Point mutations in a minibinder against a Bacillaceae GNAT family N-acetyltransferase

The target was a GNAT family N-acetyltransferase from Bacillaceae, or possibly one domain of it: MKHLDWELNDFVFVKIAENSQELENAYMIRRKVFVQEQNVPLEEEIDEYEKESTHFVLYDEQHQPIGAGRFRVIDNIGKVQRICVLSSGRKNGAGAMIMNAIEEYAIQQEVPQLKLDSQVHAIPFYSKLGYEIVSDEFMDAGIPHKTMKKTIL

The starting minibinder was: MQLYAFRGSERNIRRLYERLSKVSEAWGFEMKRSGNRLVVVFPEEEAVRRNRRRFEEIVREFVREVEAERANQ

This is the structural model for those sequences.
């Protein structure tokens, strides 16, 4: 992955979804990645926590939505879920941009810790961002996972 | 609150920062710039409601300028 030649991809951004269209952008990305690409049943991908969650959308330099993430606070811990990027946009730190925006939001909300359940293959990505493994391996939908946490305040 | 997290070339991030700094106090947002990243935070919902459209128009105009510069290289 080459990050040093990024000059022609100026100006990508993440923002919080604030209206029905922006929220639909997040759901569209999640459907493409989780439902269509990874074969997650739609009824499992959308759950009862959508309305209480803060949704983030990553836009490319042409203002097209290419990534999404979801965040909610449970017992003073920030739960990070649904981090995804379209296959066409999977490069050059796109996932890290979403994670960095979520972390900044959590800091602004005075949330002291973040947690997530990572598939084992994604552990290196989250470790690079400062998350630490805090559980033994467990199976979820036949895929090995570990819980990871990061203290941010 | 609303948050925008931008990434781009260090030059263009600096240019956007300078343009937005002219209105940040009056429009109620704060900024942090570090190299190729810029984070803009509207901490109060009223400031978002009042100024989001104008803020986003500045960003859109800046993007058009960057695109025009690329087309003329």
């Amino acid at each position: 992955m080459k990050h040093l030649d990024w000059e022609l991809n100026d100006f990508v951004f993440v923002k919080i979804a604030e209206n029905s269209q922006e929220l639909e952008n997040a759901y569209m990305i999640r459907r493409k990645v989780f439902v269509q690409e990874q074969n997650v049943p739609l009824e499992e991908e959308i759950d009862e926590y959508e309305k209480e969650s803060t949704h983030f959308v990553l836009y490319d330099e042409q203002h097209q939505p290419i990534g999404a993430g979801r965040f909610r606070v449970i017992d003073n811990i920030g739960k990070v879920q649904r981090i995804c990027v379209l296959s066409s946009g999977r490069k050059n730190g796109a996932g890290a941009m979403i994670m960095n925006a979520i972390e900044e939001y959590a800091i602004q909300q005075e949330v002291p810790q973040l947690k997530l359940d990572s598939q084992v293959h994604a552990i290196p990505f989250y470790s690079k961002l400062g998350y630490e493994i805090v559980s033994d391996e467990f199976m979820d939908a036949g895929i090995p996972h570990k819980t990871m946490k990061k203290t941010i305040l | 609150m609303q948050l925008y997290a931008f990434r781009g070339s260090e030059r263009n991030i600096r240019r956007l920062y300078e343009r937005l700094s002219k209105v940040s106090e009056a429009w109620g947002f704060e900024m942090k710039r570090s190299g190729n990243r810029l984070v803009v935070v509207f901490p109060e919902e009223e400031a978002v409601r009042r100024n989001r459209r104008r803020f986003e128009e500045i960003v859109r105009e800046f993007v058009r300028e960057v695109e025009a510069e690329r087309a003329n290289q």

All structures and changes in binding were predicted by computation, and none was checked by measurement.

As for M1S, the binder ended up with worse predicted binding than its parent, the starting design. Binder M1, at the N-terminus, had rested against target Y105 and Q108, whereas serine only grazed these and their neighbours. The short polar side chain probably could not cover that surface as methionine had.

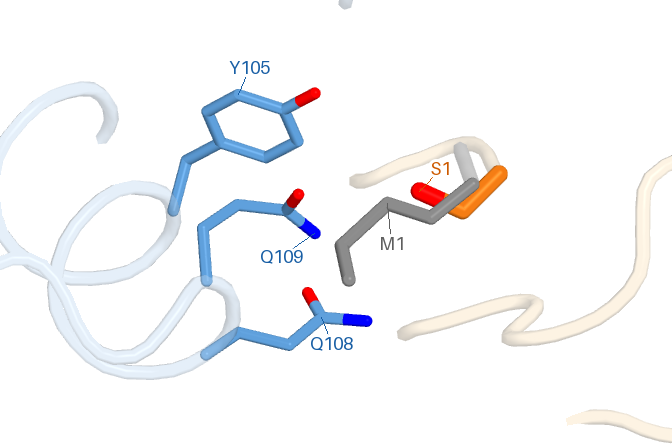
Binder mutation M1S beside target Y105, Q108 and Q109, with the old side chain in gray, the new one in orange and target residues in blue. Here and below, any dashes link polar atoms that lie close in one sampled model; the text follows the consensus of the predictions, so the two can differ.

Under G8A, the modelled interface became stronger, and this mutant became the parent. The glycine, in the loop after the binder's first strand, had hardly reached target D10 and F11. Alanine settled against F11, so its methyl group plausibly covered more of the ring. Binder Q2 also gained contact with target K15, and binder Y4 with target F13.

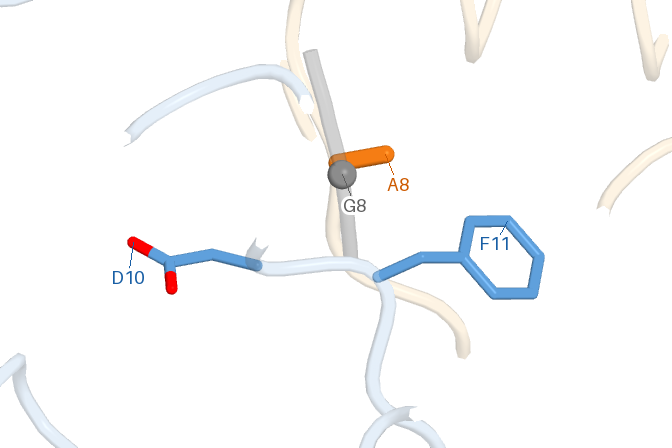
Binder mutation G8A with target D10 and F11.

In the Q2Y variant, predicted recognition of the target was far poorer. Binder Q2, on the first strand, had lain against target K15 and I16 and hydrogen-bonded to the I16 backbone and to E18. Tyrosine simply leaned on E18. A bulky aromatic ring seemed ill suited to this spot among charges and backbone polar groups.

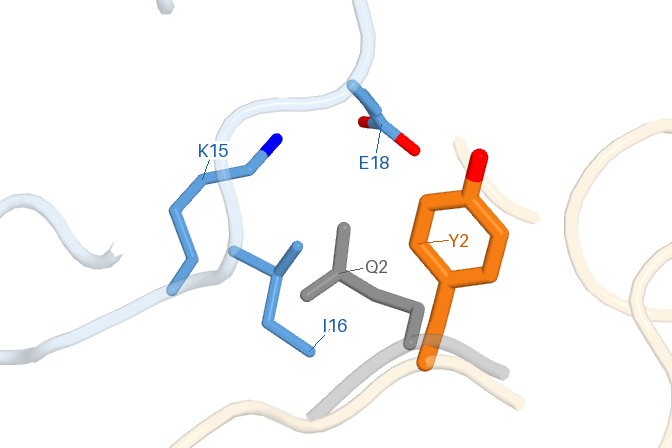
Binder mutation Q2Y with target K15, I16 and E18.

Computed affinity following A5K turned out far lower. Binder A5, also on the first strand, had paired its backbone with that of target V14 and set its methyl against target A101. Lysine kept both contacts and reached target N100 as well. The likely cost was fitting a long, charged side chain into a space suited to a methyl group.

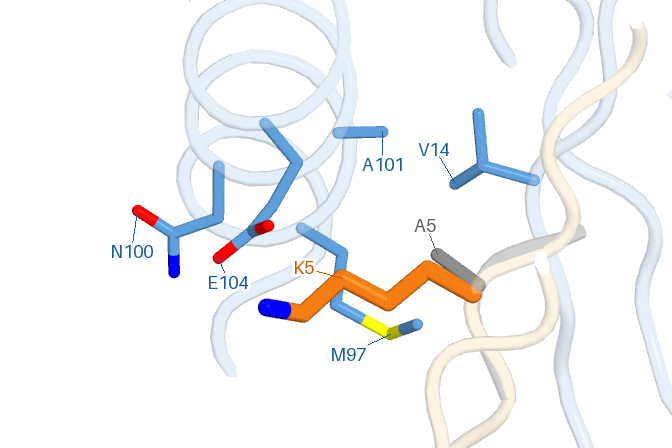
Binder mutation A5K with target V14, M97, N100, A101 and E104.

As for Q73K, the binder was predicted to bind about as well as before, and the parent was kept. Neither glutamine nor lysine at the binder's C-terminus made lasting contact with the target, so the added charge presumably had little to act on.

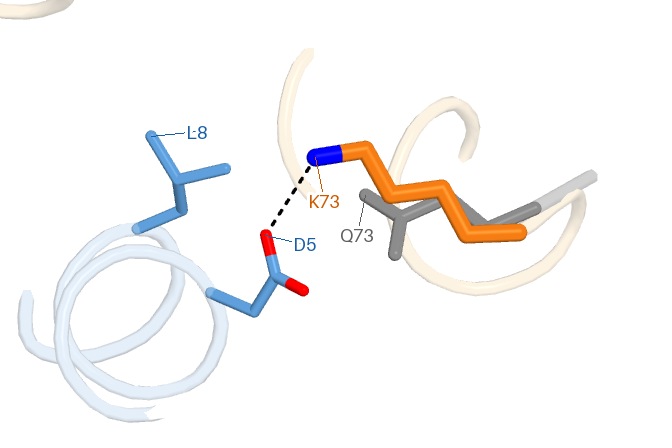
Binder mutation Q73K with target D5 and L8.

Under L16K, the predicted interface became much weaker. Binder L16, on the first helix, was among the nonpolar side chains gathered around target F11. Lysine still touched the ring, but probably paid for bringing a charge into a greasy cluster. New contacts from binder V59 to target F13 and binder V66 to target N9 did not make up for it.

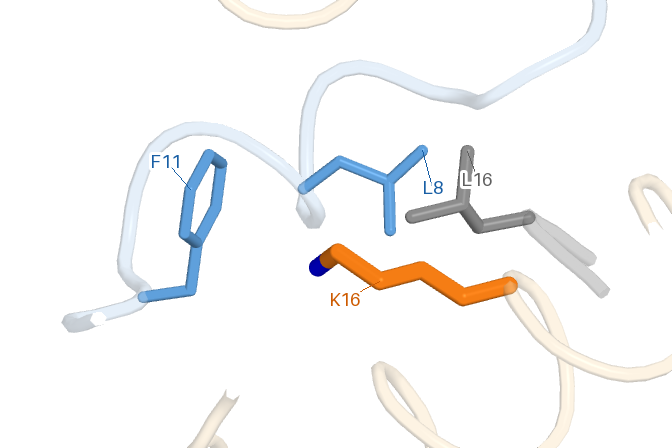
Binder mutation L16K with target L8 and F11.

In the Q2I variant, modelled recognition was far poorer. Isoleucine touched target E18 but gave up the glutamine's hydrogen bonds and its contacts with target K15 and I16. Binder V41 also lost contact with target Q108. A branched hydrocarbon was probably a poor match for the polar surroundings of position 2.

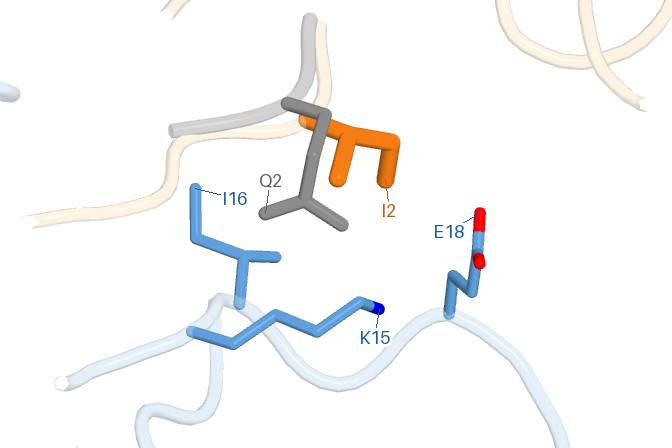
Binder mutation Q2I with target K15, I16 and E18.

Predicted affinity following F62W turned out lower. Binder F62, on the second helix, had sat against target F11, and tryptophan did too, so the contacts did not clearly explain the drop. The larger ring may have fitted less neatly among the other side chains around F11.

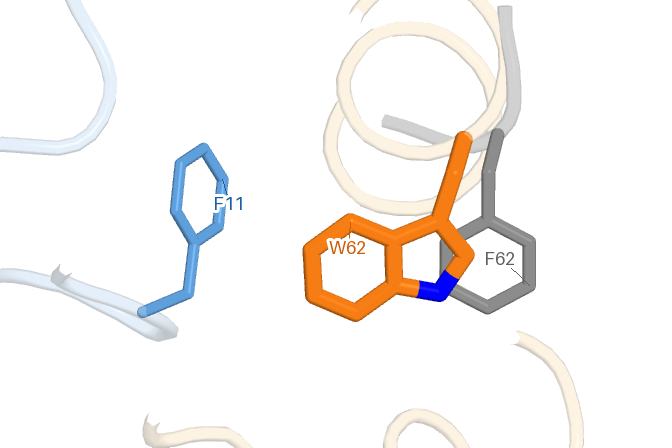
Binder mutation F62W with target F11.

As for R37V, computed binding ended up about where it had been, and the mutation was not kept. Arginine, on the binder's third strand, had only brushed target N100, and valine was similarly marginal near target M97 and N100. The contact between binder Y4 and target F13 disappeared, which suggested that it mattered little.

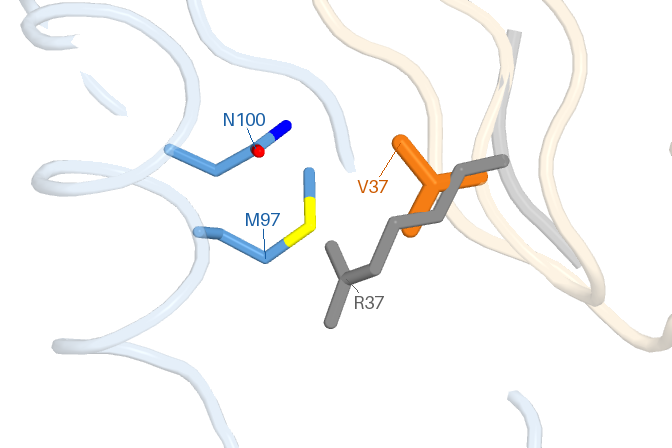
Binder mutation R37V with target M97 and N100.

Under Q2L, the interface was predicted to become much weaker. Leucine lay against target I16 and E18, but lost contact with target K15 and offered no side-chain hydrogen bonds. Since leucine is close to glutamine in size, this pointed to lost polarity more than to bulk.

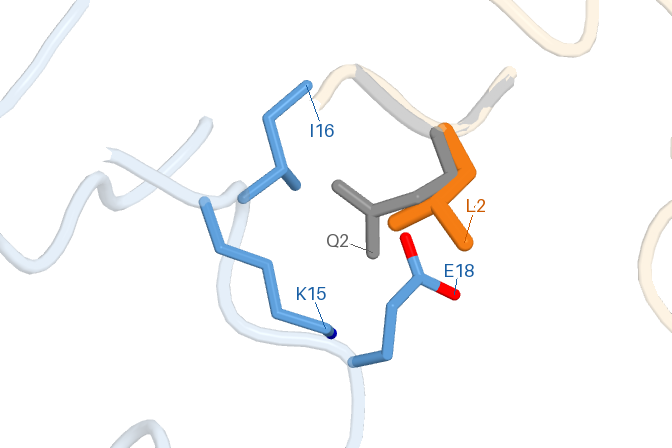
Binder mutation Q2L with target K15, I16 and E18.

In the Q2W variant, computed recognition was far poorer. Tryptophan spread over target I16, A17 and E18 and even hydrogen-bonded to E18, although the bond to the I16 backbone was gone. Binder R52 lost its salt bridge to target E22, and binder V39 its contact with target E104. Accommodating the large, mostly nonpolar ring may have disturbed the wider fit.

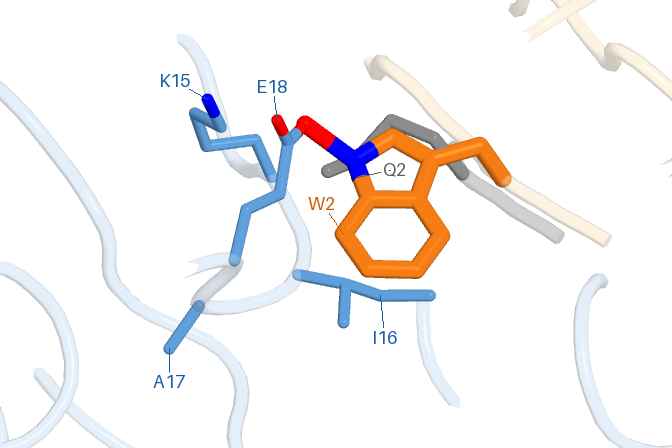
Binder mutation Q2W with target K15, I16, A17 and E18.

Expected affinity following L3E turned out far lower. Binder L3, on the first strand, had nestled against A101, E104 and Y105 on a target helix. The mutant could not be placed reliably on the target, so there were no new contacts to read. Glutamate probably lost the hydrophobic fit while putting a negative charge beside target E104.

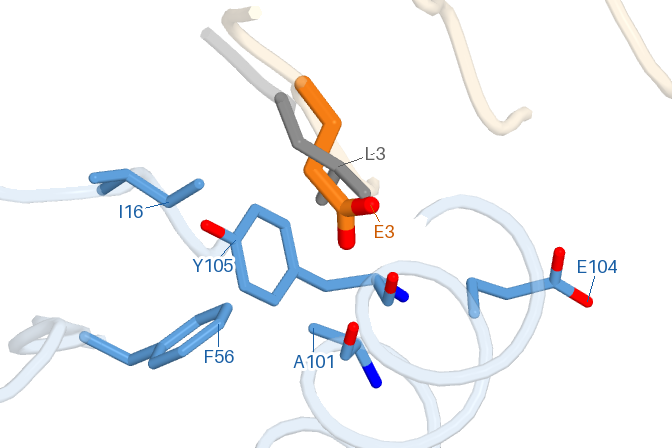
Binder mutation L3E with target I16, F56, A101, E104 and Y105.

As for Q2V, the binder ended up with far worse predicted binding. Valine touched only target E18, without the glutamine's hydrogen bonds, and binder E56 lost its salt bridge to target K15. Even a small hydrophobic side chain appeared unwelcome at this position.

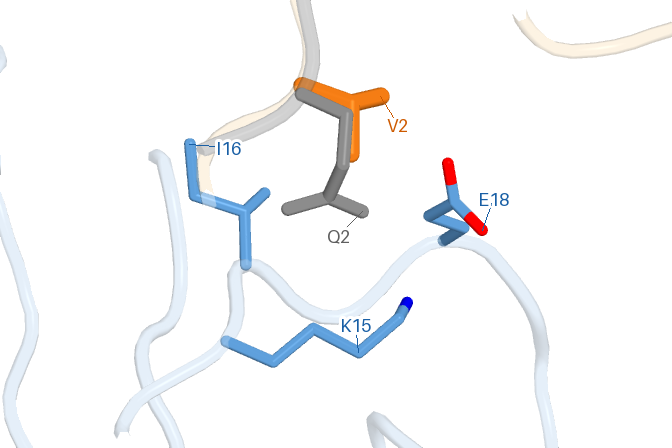
Binder mutation Q2V with target K15, I16 and E18.

Under Q2D, the modelled interface became neither stronger nor weaker, and the parent kept its glutamine. Aspartate lost the hydrogen bonds to target I16 and E18 and sat against E18 despite their like charges, while binder S9 gained contact with target N9. These contacts did not readily explain the tolerance. The glutamine's particular bonds were apparently dispensable, and what position 2 seemed to need was a polar side chain of modest size.

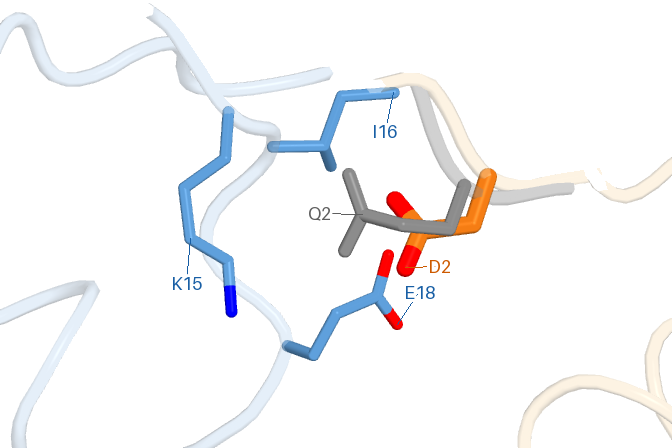
Binder mutation Q2D with target K15, I16 and E18.

In the Q73R variant, predicted recognition was intact, and the parent stayed as it was. Arginine, like glutamine and lysine, found no stable partner on the target, consistent with a binder C-terminus lying outside the interface.

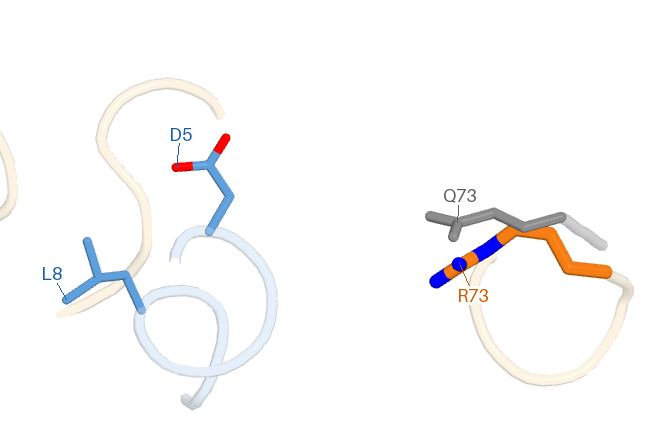
Binder mutation Q73R with target D5 and L8.

Computed affinity following P43K turned out higher, so the parent now carried G8A/P43K. The proline, in the loop after the binder's third strand, had made no lasting target contact, and lysine only skimmed target Q108. So light a touch hardly explained the gain. Freeing the loop from proline's constraint or adding a positive charge may have helped.

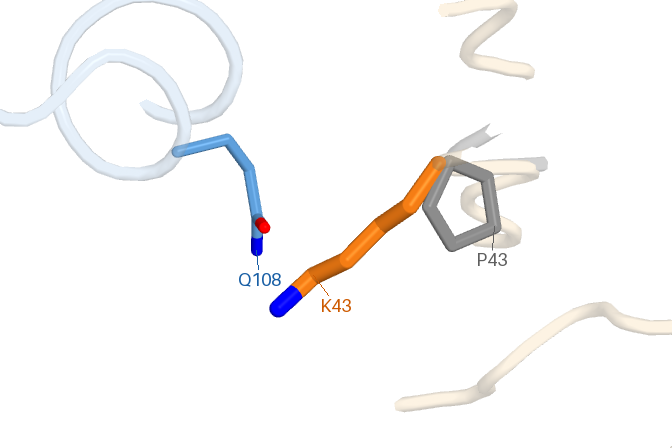
Binder mutation P43K with target Q108.

As for N72I, predicted binding ended up worse than that of the new parent. Neither side chain, at the end of the binder's second helix, engaged the target, but binder V59 lost its contact with target F11. The effect was presumably indirect, perhaps through a shift in how that helix sat.

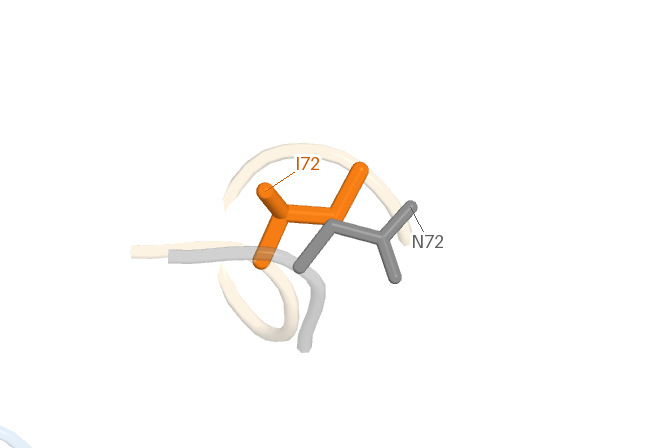
Binder mutation N72I, with no target residue near enough to be drawn.

Under L3H, the computed interface became much weaker. Leucine had fitted against target A101, E104 and Y105, while histidine yielded no trustworthy bound arrangement. Histidine is mostly uncharged, so taken with L3E this suggested that the site needed leucine's hydrophobic shape, beyond merely the absence of a negative charge.

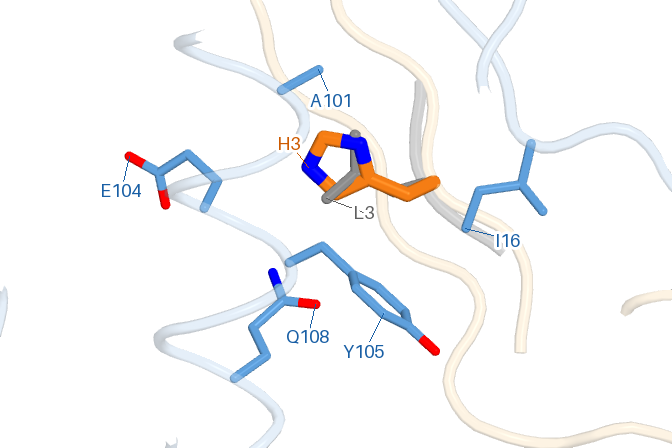
Binder mutation L3H with target I16, A101, E104, Y105 and Q108.

In the N12D variant, modelled recognition was essentially unchanged, and the mutation was not carried forward. Asparagine, on the binder's first helix, had made only glancing contact with target E7, and aspartate made none that persisted. There was apparently little to lose here.

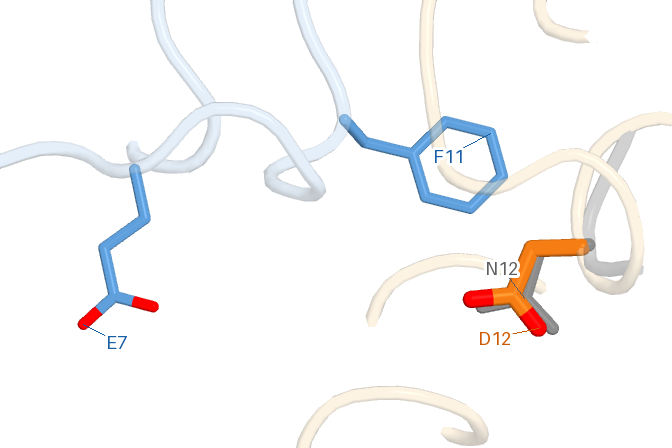
Binder mutation N12D with target E7 and F11.

The best design overall was G8A/P43K, which had a confidently modelled interface and was predicted to bind far better than the start: MQLYAFRASERNIRRLYERLSKVSEAWGFEMKRSGNRLVVVFKEEEAVRRNRRRFEEIVREFVREVEAERANQ

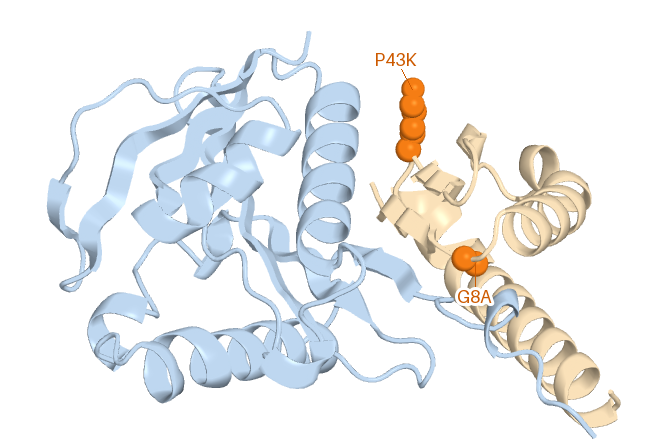
The whole final complex, with the target in pale blue, the binder in pale orange and the changed binder side chains A8 and K43 as orange spheres.

Overall, the predictions favored a binder whose first strand paired with a target strand, through backbone hydrogen bonds from binder A5 to target V14 and from binder R7 to target V12. Along that stretch they preferred methionine to serine at position 1, against target Y105 and Q108, and a modest polar residue, glutamine or aspartate, at position 2. They also favored hydrophobic leucine at position 3 and small alanine at position 5, both facing the target helix around A101.

The other focus was target F11, where the predictions favored nonpolar surroundings, supplied by binder F6, A8, L16, V59, F62 and V63. Alanine did better than glycine at position 8, and phenylalanine better than tryptophan at position 62. At the rim, lysine was preferred to proline at binder position 43, for uncertain reasons. Salt bridges from binder K32, R52 and E56 to target E104, E18 and K15, respectively, also featured in the final model, although no mutant tested those positions.

The changes the predictions penalized most were hydrophobic or aromatic residues at binder position 2, polar or charged ones at position 3, and lysine at positions 5 and 16. The substitutions tried at positions 12, 37 and 73 made little difference, but isoleucine at position 72 was disfavored even though it lay away from the target.